# Editing a minibinder against a Cytophagales thioredoxin family protein

A tryptophan, set immediately before a cysteine-proline-proline-cysteine motif, was the most distinctive residue of the site examined on this thioredoxin family protein from Cytophagales. All structures and effects on binding described here were computed, and none was measured.

Target sequence: MKSTTLLLLFSCLIFIDVRADEPTGIKFFTGSWQDVLTESRRQNKPIFVDFYTNWCPPCRRMAREAFPNVTIGAKFNEHFISYQVNAEIGEGTDLAKRYAVQSYPTALYIIPTGELVHRAVGYAGVKAMLQQANMVLSMREVRRSRRKRISTDNPVSSAIPKQIDSIQTDSIRD

Starting 74-residue minibinder: DDYDDEYEYDDEEMRRIHREFLEFLRERFGREVPRLEELFPDPFTYRPGNMTPEQRRRFMEAFREFMREYRRRQ

Co-folded model of the target and the binder:
């Protein structure tokens, strides 16, 4: 949860987290698209982007069923930077055009370099969304981007330590 | 929310809702909206195309009315 947060660091000093139990679903990042990319690079996490419009029955169903779902929240909050884009407003219009999003909802999965690695159109339920996330996390491009912190200064060769290459890719768990 | 947000609908029921909603729209808006199947190619996808803001608002209202009646019949 705050996982990150201060409560752990300030065991007795602060309690920044006064509502640790409230958000059990997906926590969406707030900020601009550039801020999302920066955060994705800082954490070495792929980005899940939900494109929606103001009136969109399947988008509303997705937001009602999936986003507050605790299993979805646990998966997405741990492994992705999650972001929503209203395709009809502001920079969302340009982003929808850039990624050729014409149907809603559309999920884009983007790695820290900004590269799109997977697109899923429509919302087919919580189970399908979990399967989609698991498939994305298993992709070679995604696993490589998550290890980038270890070899950031080694653009050609990933590592001196070989143990990272084979063992680490199989041990990503939820 | 004006939808019935508390119900989960499985794939089979979503396909039924999709079919019945398209029929409902054809009865109410027949010639006003070309190719309703292009707007809703399946129950999980919405493709707005060039609908005007007024058309979108009217469809949202129609969907609310449809879903209230649909749920009543359950």
């Amino acid at each position: 949860m705050k996982s990150t947060t201060l409560l752990l660091l300030f065991s007795c000093l602060i309690f920044i987290d006064v509502r640790a139990d409230e958000p059990t679903g997906i926590k969406f990042f707030t900020g601009s698209w550039q801020d999302v990319l920066t955060e994705s690079r800082r954490q070495n996490k792929p980005i899940f982007v939900d494109f929606y419009t103001n009136w969109c029955p399947p988008c509303r169903r997705m937001a009602r069923e999936a986003f507050p779902n605790v299993t979805i929240g646990a998966k997405f909050n741990e492994h992705f930077i999650s972001y929503q884009v209203n395709a009809e407003i502001g920079e969302g219009t340009d982003l929808a055009k850039r990624y050729a999003v014409q149907s809603y909802p559309t999920a884009l999965y983007i790695i820290p370099t900004g590269e799109l690695v997977h697109r899923a159109v429509g919302y087919a339920g919580v189970k399908a969304m979990l399967q989609q996330a698991n498939m994305v996390l298993s992709m070679r491009e995604v696993r490589r981007s998550r290890r980038k912190r270890i070899s950031t200064d080694n653009p050609v060769s990933s590592a001196i330590p070989k143990q990272i290459d084979s063992i680490q890719t199989d041990s990503i768990r939820d | 929310d004006d939808y019935d947000d508390e119900y989960e609908y499985d794939d089979e029921e979503m396909r039924r809702i999709h079919r019945e909603f398209l029929e409902f729209l054809r009865e109410r808006f027949g010639r006003e909206v070309p190719r309703l199947e292009e707007l809703f190619p399946d129950p999980f996808t919405y493709r707005p195309g060039n609908m005007t803001p007024e058309q979108r608002r009217r469809f949202m209202e129609a969907f609310r009315e449809f879903m209230r009646e649909y749920r009543r019949r359950q």

In the starting complex, binder residues F40, Y46 and M60 lay against that tryptophan, target W55. A binder loop formed backbone hydrogen bonds from F44 to target Y123 and from Y46 to target Y104, while the binder's N-terminal region met the target helix carrying R60, R61 and R64. Each variant was compared with the parent sequence, meaning the best design up to that point.

## T45→H/P48→R

With T45→H/P48→R, predicted affinity was lower than that of the parent sequence. In the binder loop, T45 had grazed target P58, S103, Y104, V121 and G122, and P48 had rested on target Y104. The variant could not be placed reliably. Crowding at position 45 or loss of the rigid proline may have been responsible.

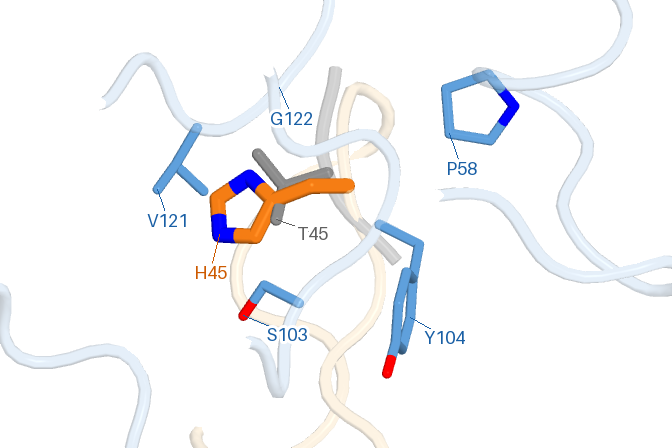
T45→H, with the old side chain in gray, the new one in orange, and target P58, S103, Y104, V121 and G122 in blue. Here and below, any dashes link polar atoms that lie close in one sampled model; the text counts only contacts that most of the models share.

## R47→Y

Given R47→Y, binding was expected to diminish. Binder loop residue R47 had lain against target Q102 and hydrogen-bonded to it. No dependable binding arrangement emerged for the variant, perhaps because the bulky tyrosine ring could not reproduce that polar contact.

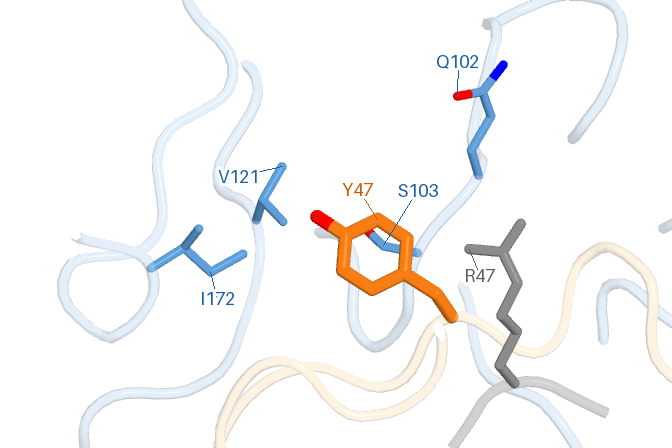
R47→Y beside target Q102, S103 and V121.

## T45→G/M60→F

A binder carrying T45→G/M60→F was predicted to fall far short of the parent sequence. The edits removed the threonine side chain near target Y104 and replaced the helix 4 methionine that lay on target W55. The bound position became uncertain. Glycine may have loosened the loop, although the effects of the two edits could not be separated.

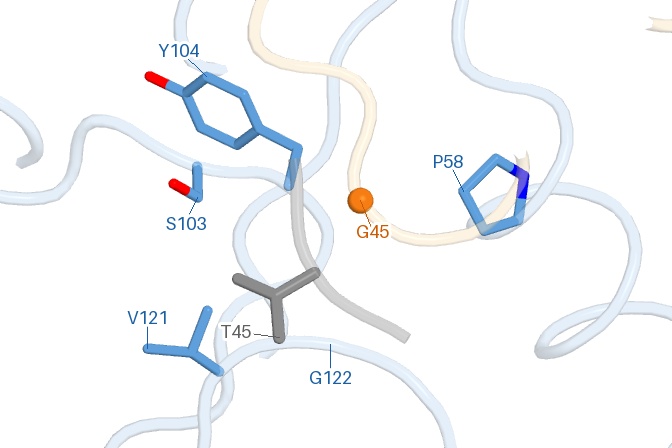
T45→G with target P58, S103, Y104, V121 and G122.

## D5→Y/T45→G

For D5→Y/T45→G, modelled binding was much looser. D5, in binder helix 1, had formed a salt bridge with target R64, which a neutral tyrosine cannot make. This variant also lacked a trustworthy placement. Sharing glycine 45 with the preceding variant made that edit a suspect, without isolating it.

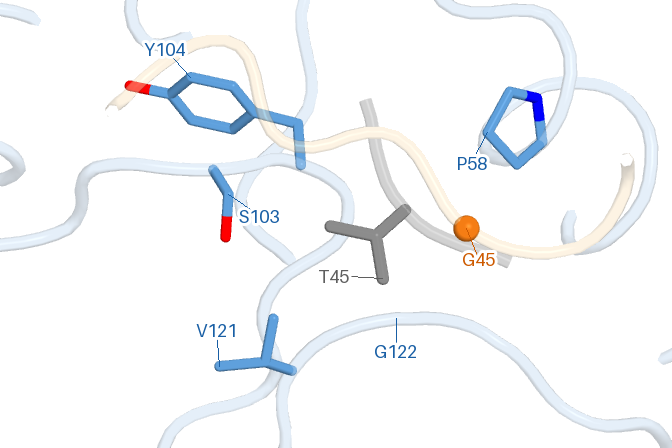
T45→G near target P58, Y104 and V121.

## T45→V

The model suggested that T45→V hindered recognition of the target. Valine has nearly the shape of threonine, with a methyl in place of the hydroxyl, yet no convincing complex resulted. The faint target contacts of T45 did not explain this. Its hydroxyl may have supported the loop's conformation or suited a partly solvated position.

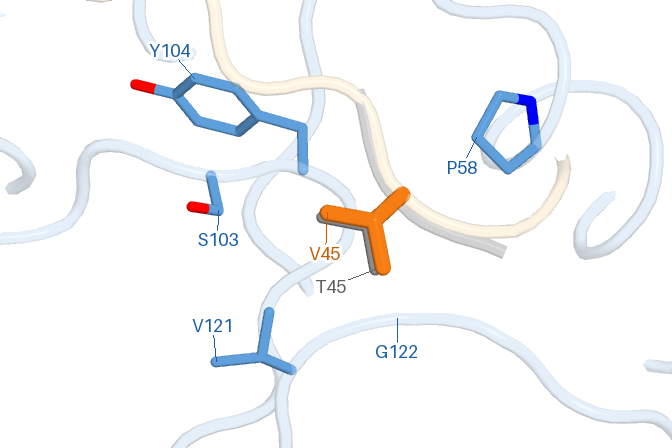
T45→V with target P58, S103, Y104, V121 and G122.

## F59→Y

F59→Y neither raised nor lowered predicted affinity appreciably. In binder helix 4, phenylalanine had only brushed target W55, whereas tyrosine settled against it. The salt bridge from binder D5 to target R64 was lost, possibly offsetting that contact. The starting design remained the parent sequence.

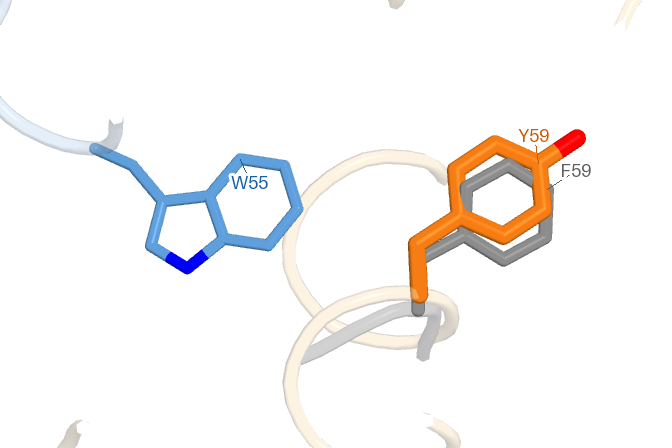
F59→Y beside target W55, with the old binder superimposed on the new pose.

## E6→W

Given E6→W, the model anticipated improved binding. The glutamate in binder helix 1 had made no lasting target contact, but tryptophan packed against target P57. Aromatic faces pair well with proline rings, which probably contributed to the gain.

The binder also shifted, bringing its Y3 onto target W55 and P57 and its Y7 onto target R61. Binder D5 left target R64, and binder R47 lost its hydrogen bond to target Q102. This variant became the parent sequence.

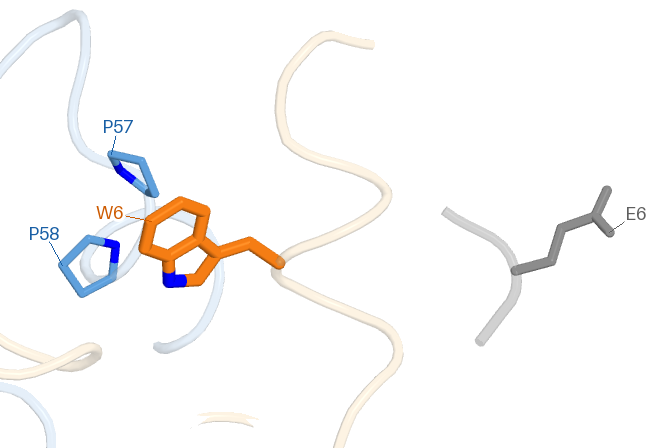
E6→W with target P57 and P58, the old binder overlaid on the new pose.

## T45→I

With T45→I included, the binder was predicted to underperform the parent sequence. Isoleucine turned a glancing contact with target V121 into firmer packing. Elsewhere, binder M14 gained contact with target R61, while binder F40 left target W55. As with valine, added hydrophobic surface apparently did not make up for the missing hydroxyl.

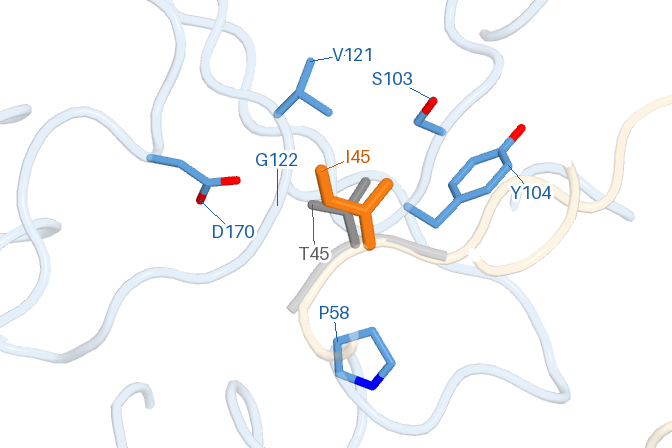
T45→I among target P58, S103, Y104, V121 and G122.

## R56→K

As for R56→K, the modelled binder held the target about as tightly as the parent sequence did. The helix 4 arginine had by now come to lie on target W55, whereas lysine formed a salt bridge with target E88. Binder R47 also regained its hydrogen bond to target Q102. The exchange appeared roughly even, and the edit was not retained.

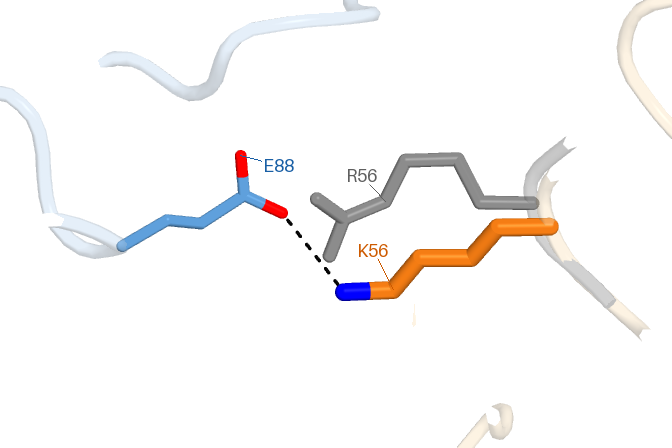
R56→K and target E88, with the old binder aligned to the new pose.

## R47→H/M51→A

The model indicated that R47→H/M51→A enhanced recognition. In the parent sequence, R47 had hydrogen-bonded to target S103. Histidine kept that interaction, packed against target Q102 and hydrogen-bonded to the Q102 backbone, suggesting that a compact polar ring suited this target loop.

Binder loop position 51 made no persistent target contact as either residue, though an indirect contribution could not be excluded. Binder M14 gained packing with target R61, and binder F40 lost it with target W55. Both edits were carried forward alongside W6.

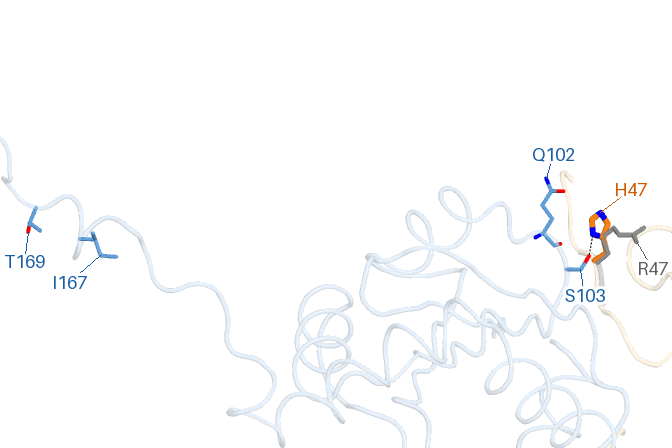
R47→H with target Q102, S103, I167 and T169.

## H47→L/G49→L

Relative to the parent sequence, H47→L/G49→L sharply lowered predicted affinity. A leucine side chain could not supply the hydrogen bonds of H47 to target Q102 and S103. The other leucine added bulk and restricted the loop backbone where G49 had skimmed target Q102. Either edit might explain why no reliable complex was obtained.

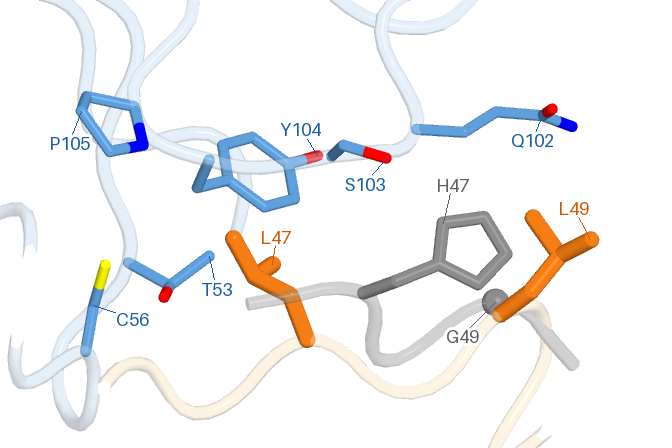
H47→L/G49→L placed on the earlier design's pose, with target T53, C56, Q102, S103, Y104 and P105.

## Y3→F/T45→I

Given Y3→F/T45→I, expected binding was essentially unaltered. Y3, in the binder's N-terminal loop, had no stable target contact in this parent sequence, whereas phenylalanine lay against target W55, C56, P57 and R60. Binder I45 again met target V121, and binder W6 gained a hydrogen bond to the target P57 backbone. Since T45→I alone had been unfavorable in an earlier parent sequence, the edits may have cancelled. Neither was kept.

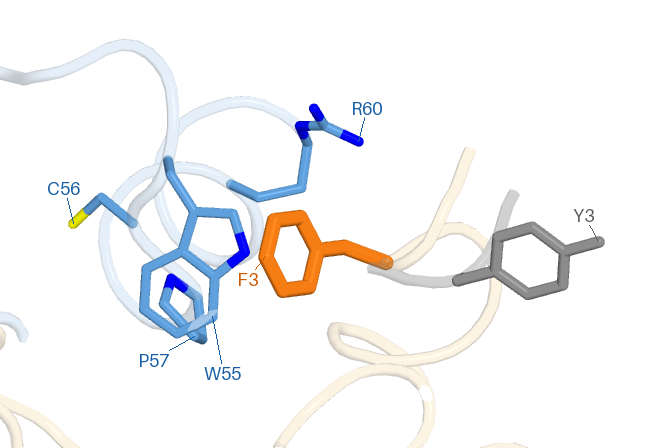
Y3→F with target W55, C56, P57 and R60, the old binder superimposed on the new pose.

## P48→G

With P48→G in place, the binder was predicted to trail the parent sequence by a wide margin. Proline had rested on target Y104, while glycine only brushed target Q102 and Y104. The edit probably cost both ring-to-ring packing and the stiffness that held the binder loop ready to bind.

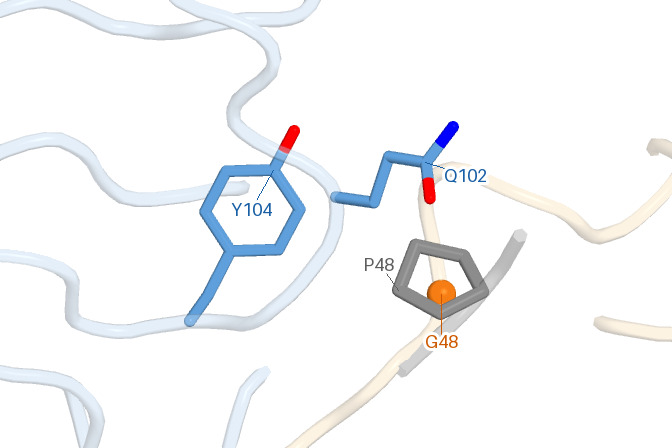
P48→G beside target Q102 and Y104.

## D4→F/F59→E

In the case of D4→F/F59→E, computed binding was looser. Position 4 in binder helix 1 made only marginal contact with target R60 before and after. F59 had packed against target W55 in this parent sequence, and glutamate largely lost that contact, making it the likelier cause. Binder M14 also left target R61. Gains elsewhere, including a salt bridge from binder D5 to target R60, evidently did not compensate.

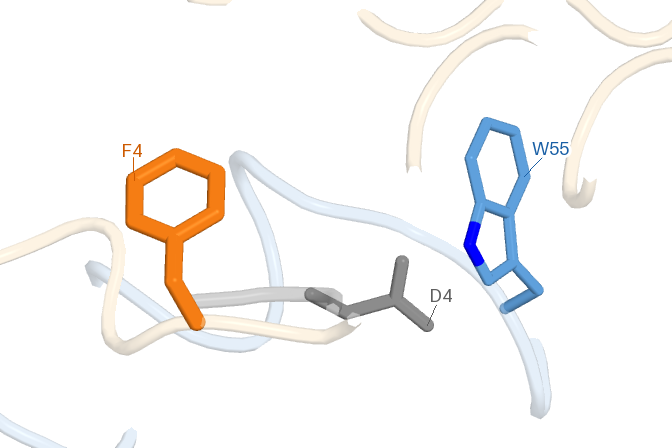
D4→F shown with target W55.

## M14→L

The model suggested that M14→L greatly enhanced recognition. Both side chains, in binder helix 2, packed against target R61, and binder W6 now reached R61 as well. Leucine, being branched and less flexible, may have offered a better-defined surface for the arginine's hydrocarbon stem, although the contacts hardly explained so large an effect. The variant became the parent sequence.

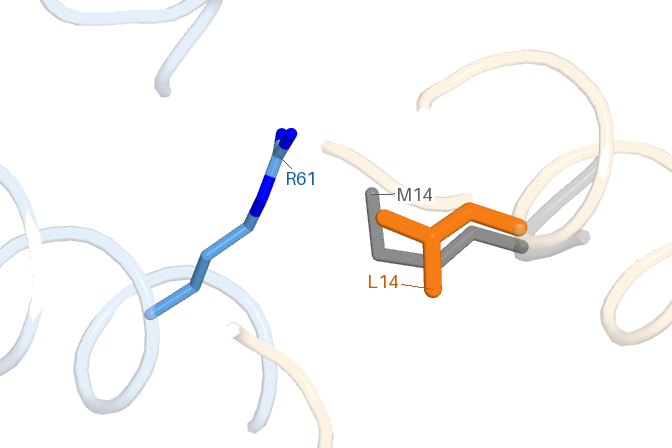
M14→L next to target R61.

## T45→G/M60→F

In the updated parent sequence, T45→G/M60→F lowered predicted affinity greatly. Phenylalanine 60 lay on target W55 as methionine had, while glycine 45 kept only faint contact with target P58 and Y104. Nearby, binder Y46 left target P58, and binder H47 lost its packing and hydrogen bond with target Q102. These losses were consistent with glycine disturbing the loop, but did not rule out a cost at position 60.

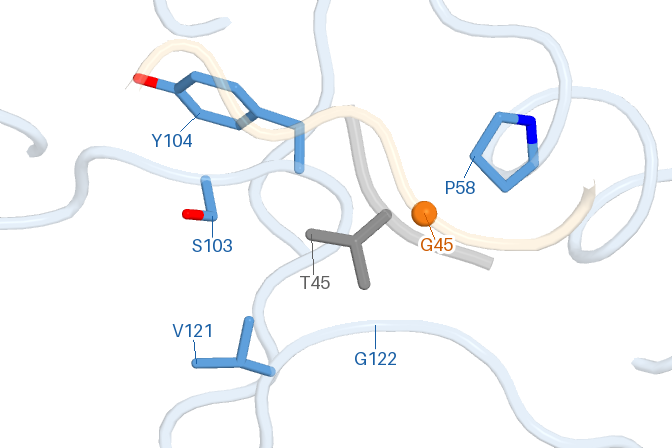
T45→G alongside target P58, S103, Y104, V121 and G122.

## F40→W/F63→N

Given F40→W/F63→N, diminished binding was expected. In the binder loop, tryptophan 40 kept the contact with target P57 and added target W55. In helix 4, asparagine 63 kept target W55 but lost P57. Binder Y3 also lost its hydrogen bonds to the backbone of target N54 and C56. These losses may have outweighed the new contacts, which included binder W6 against target W55 and R60, and the edits were not retained.

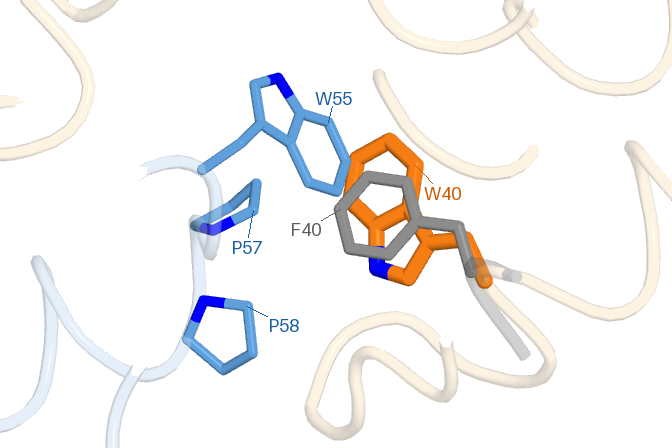
F40→W with target W55, P57 and P58, the old binder overlaid on the new pose.

## E6→W/M14→L/R47→H/M51→A

The best design overall carried E6→W/M14→L/R47→H/M51→A. It was predicted to bind far better than the starting design, and its interface was modelled with confidence.

Final sequence: DDYDDWYEYDDEELRRIHREFLEFLRERFGREVPRLEELFPDPFTYHPGNATPEQRRRFMEAFREFMREYRRRQ

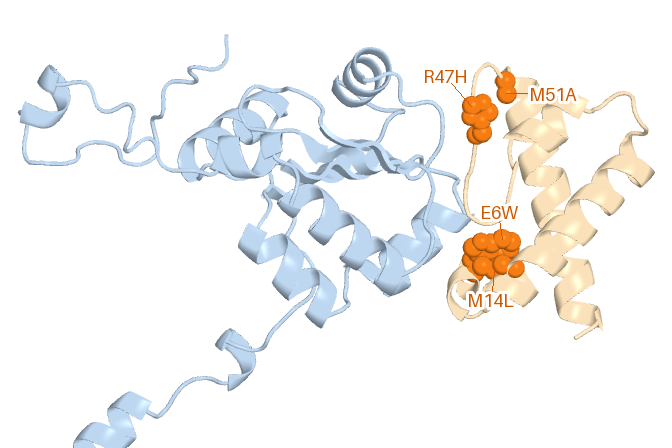
The whole final complex, with the target in pale blue, the binder in pale orange and the side chains that differ from the start as orange spheres.

The predictions favored aromatic and hydrophobic cover over target W55, P57 and P58, supplied by binder Y3, W6, F40, Y46, F59, M60 and F63. On the target's arginine-rich helix, they favored packing as well as charge pairing: binder W6, Y7 and L14 lay against target R61, while binder D4 and D11 formed salt bridges with target R60 and R61, respectively.

Along the target loops, the preferred binder made backbone hydrogen bonds from F44 to target Y123 and from Y46 to target Y104. It kept a small hydroxyl-bearing threonine at 45, a hydrogen-bonding histidine at 47 facing target Q102 and S103, and proline at 48 against target Y104. The predictions argued against valine or isoleucine at binder position 45, tyrosine at 47 and glycine at 48. Less certainly, because these came only in paired edits, they also disfavored glycine at 45, leucine at 47 or 49, and glutamate at 59 or asparagine at 63 in place of an aromatic ring.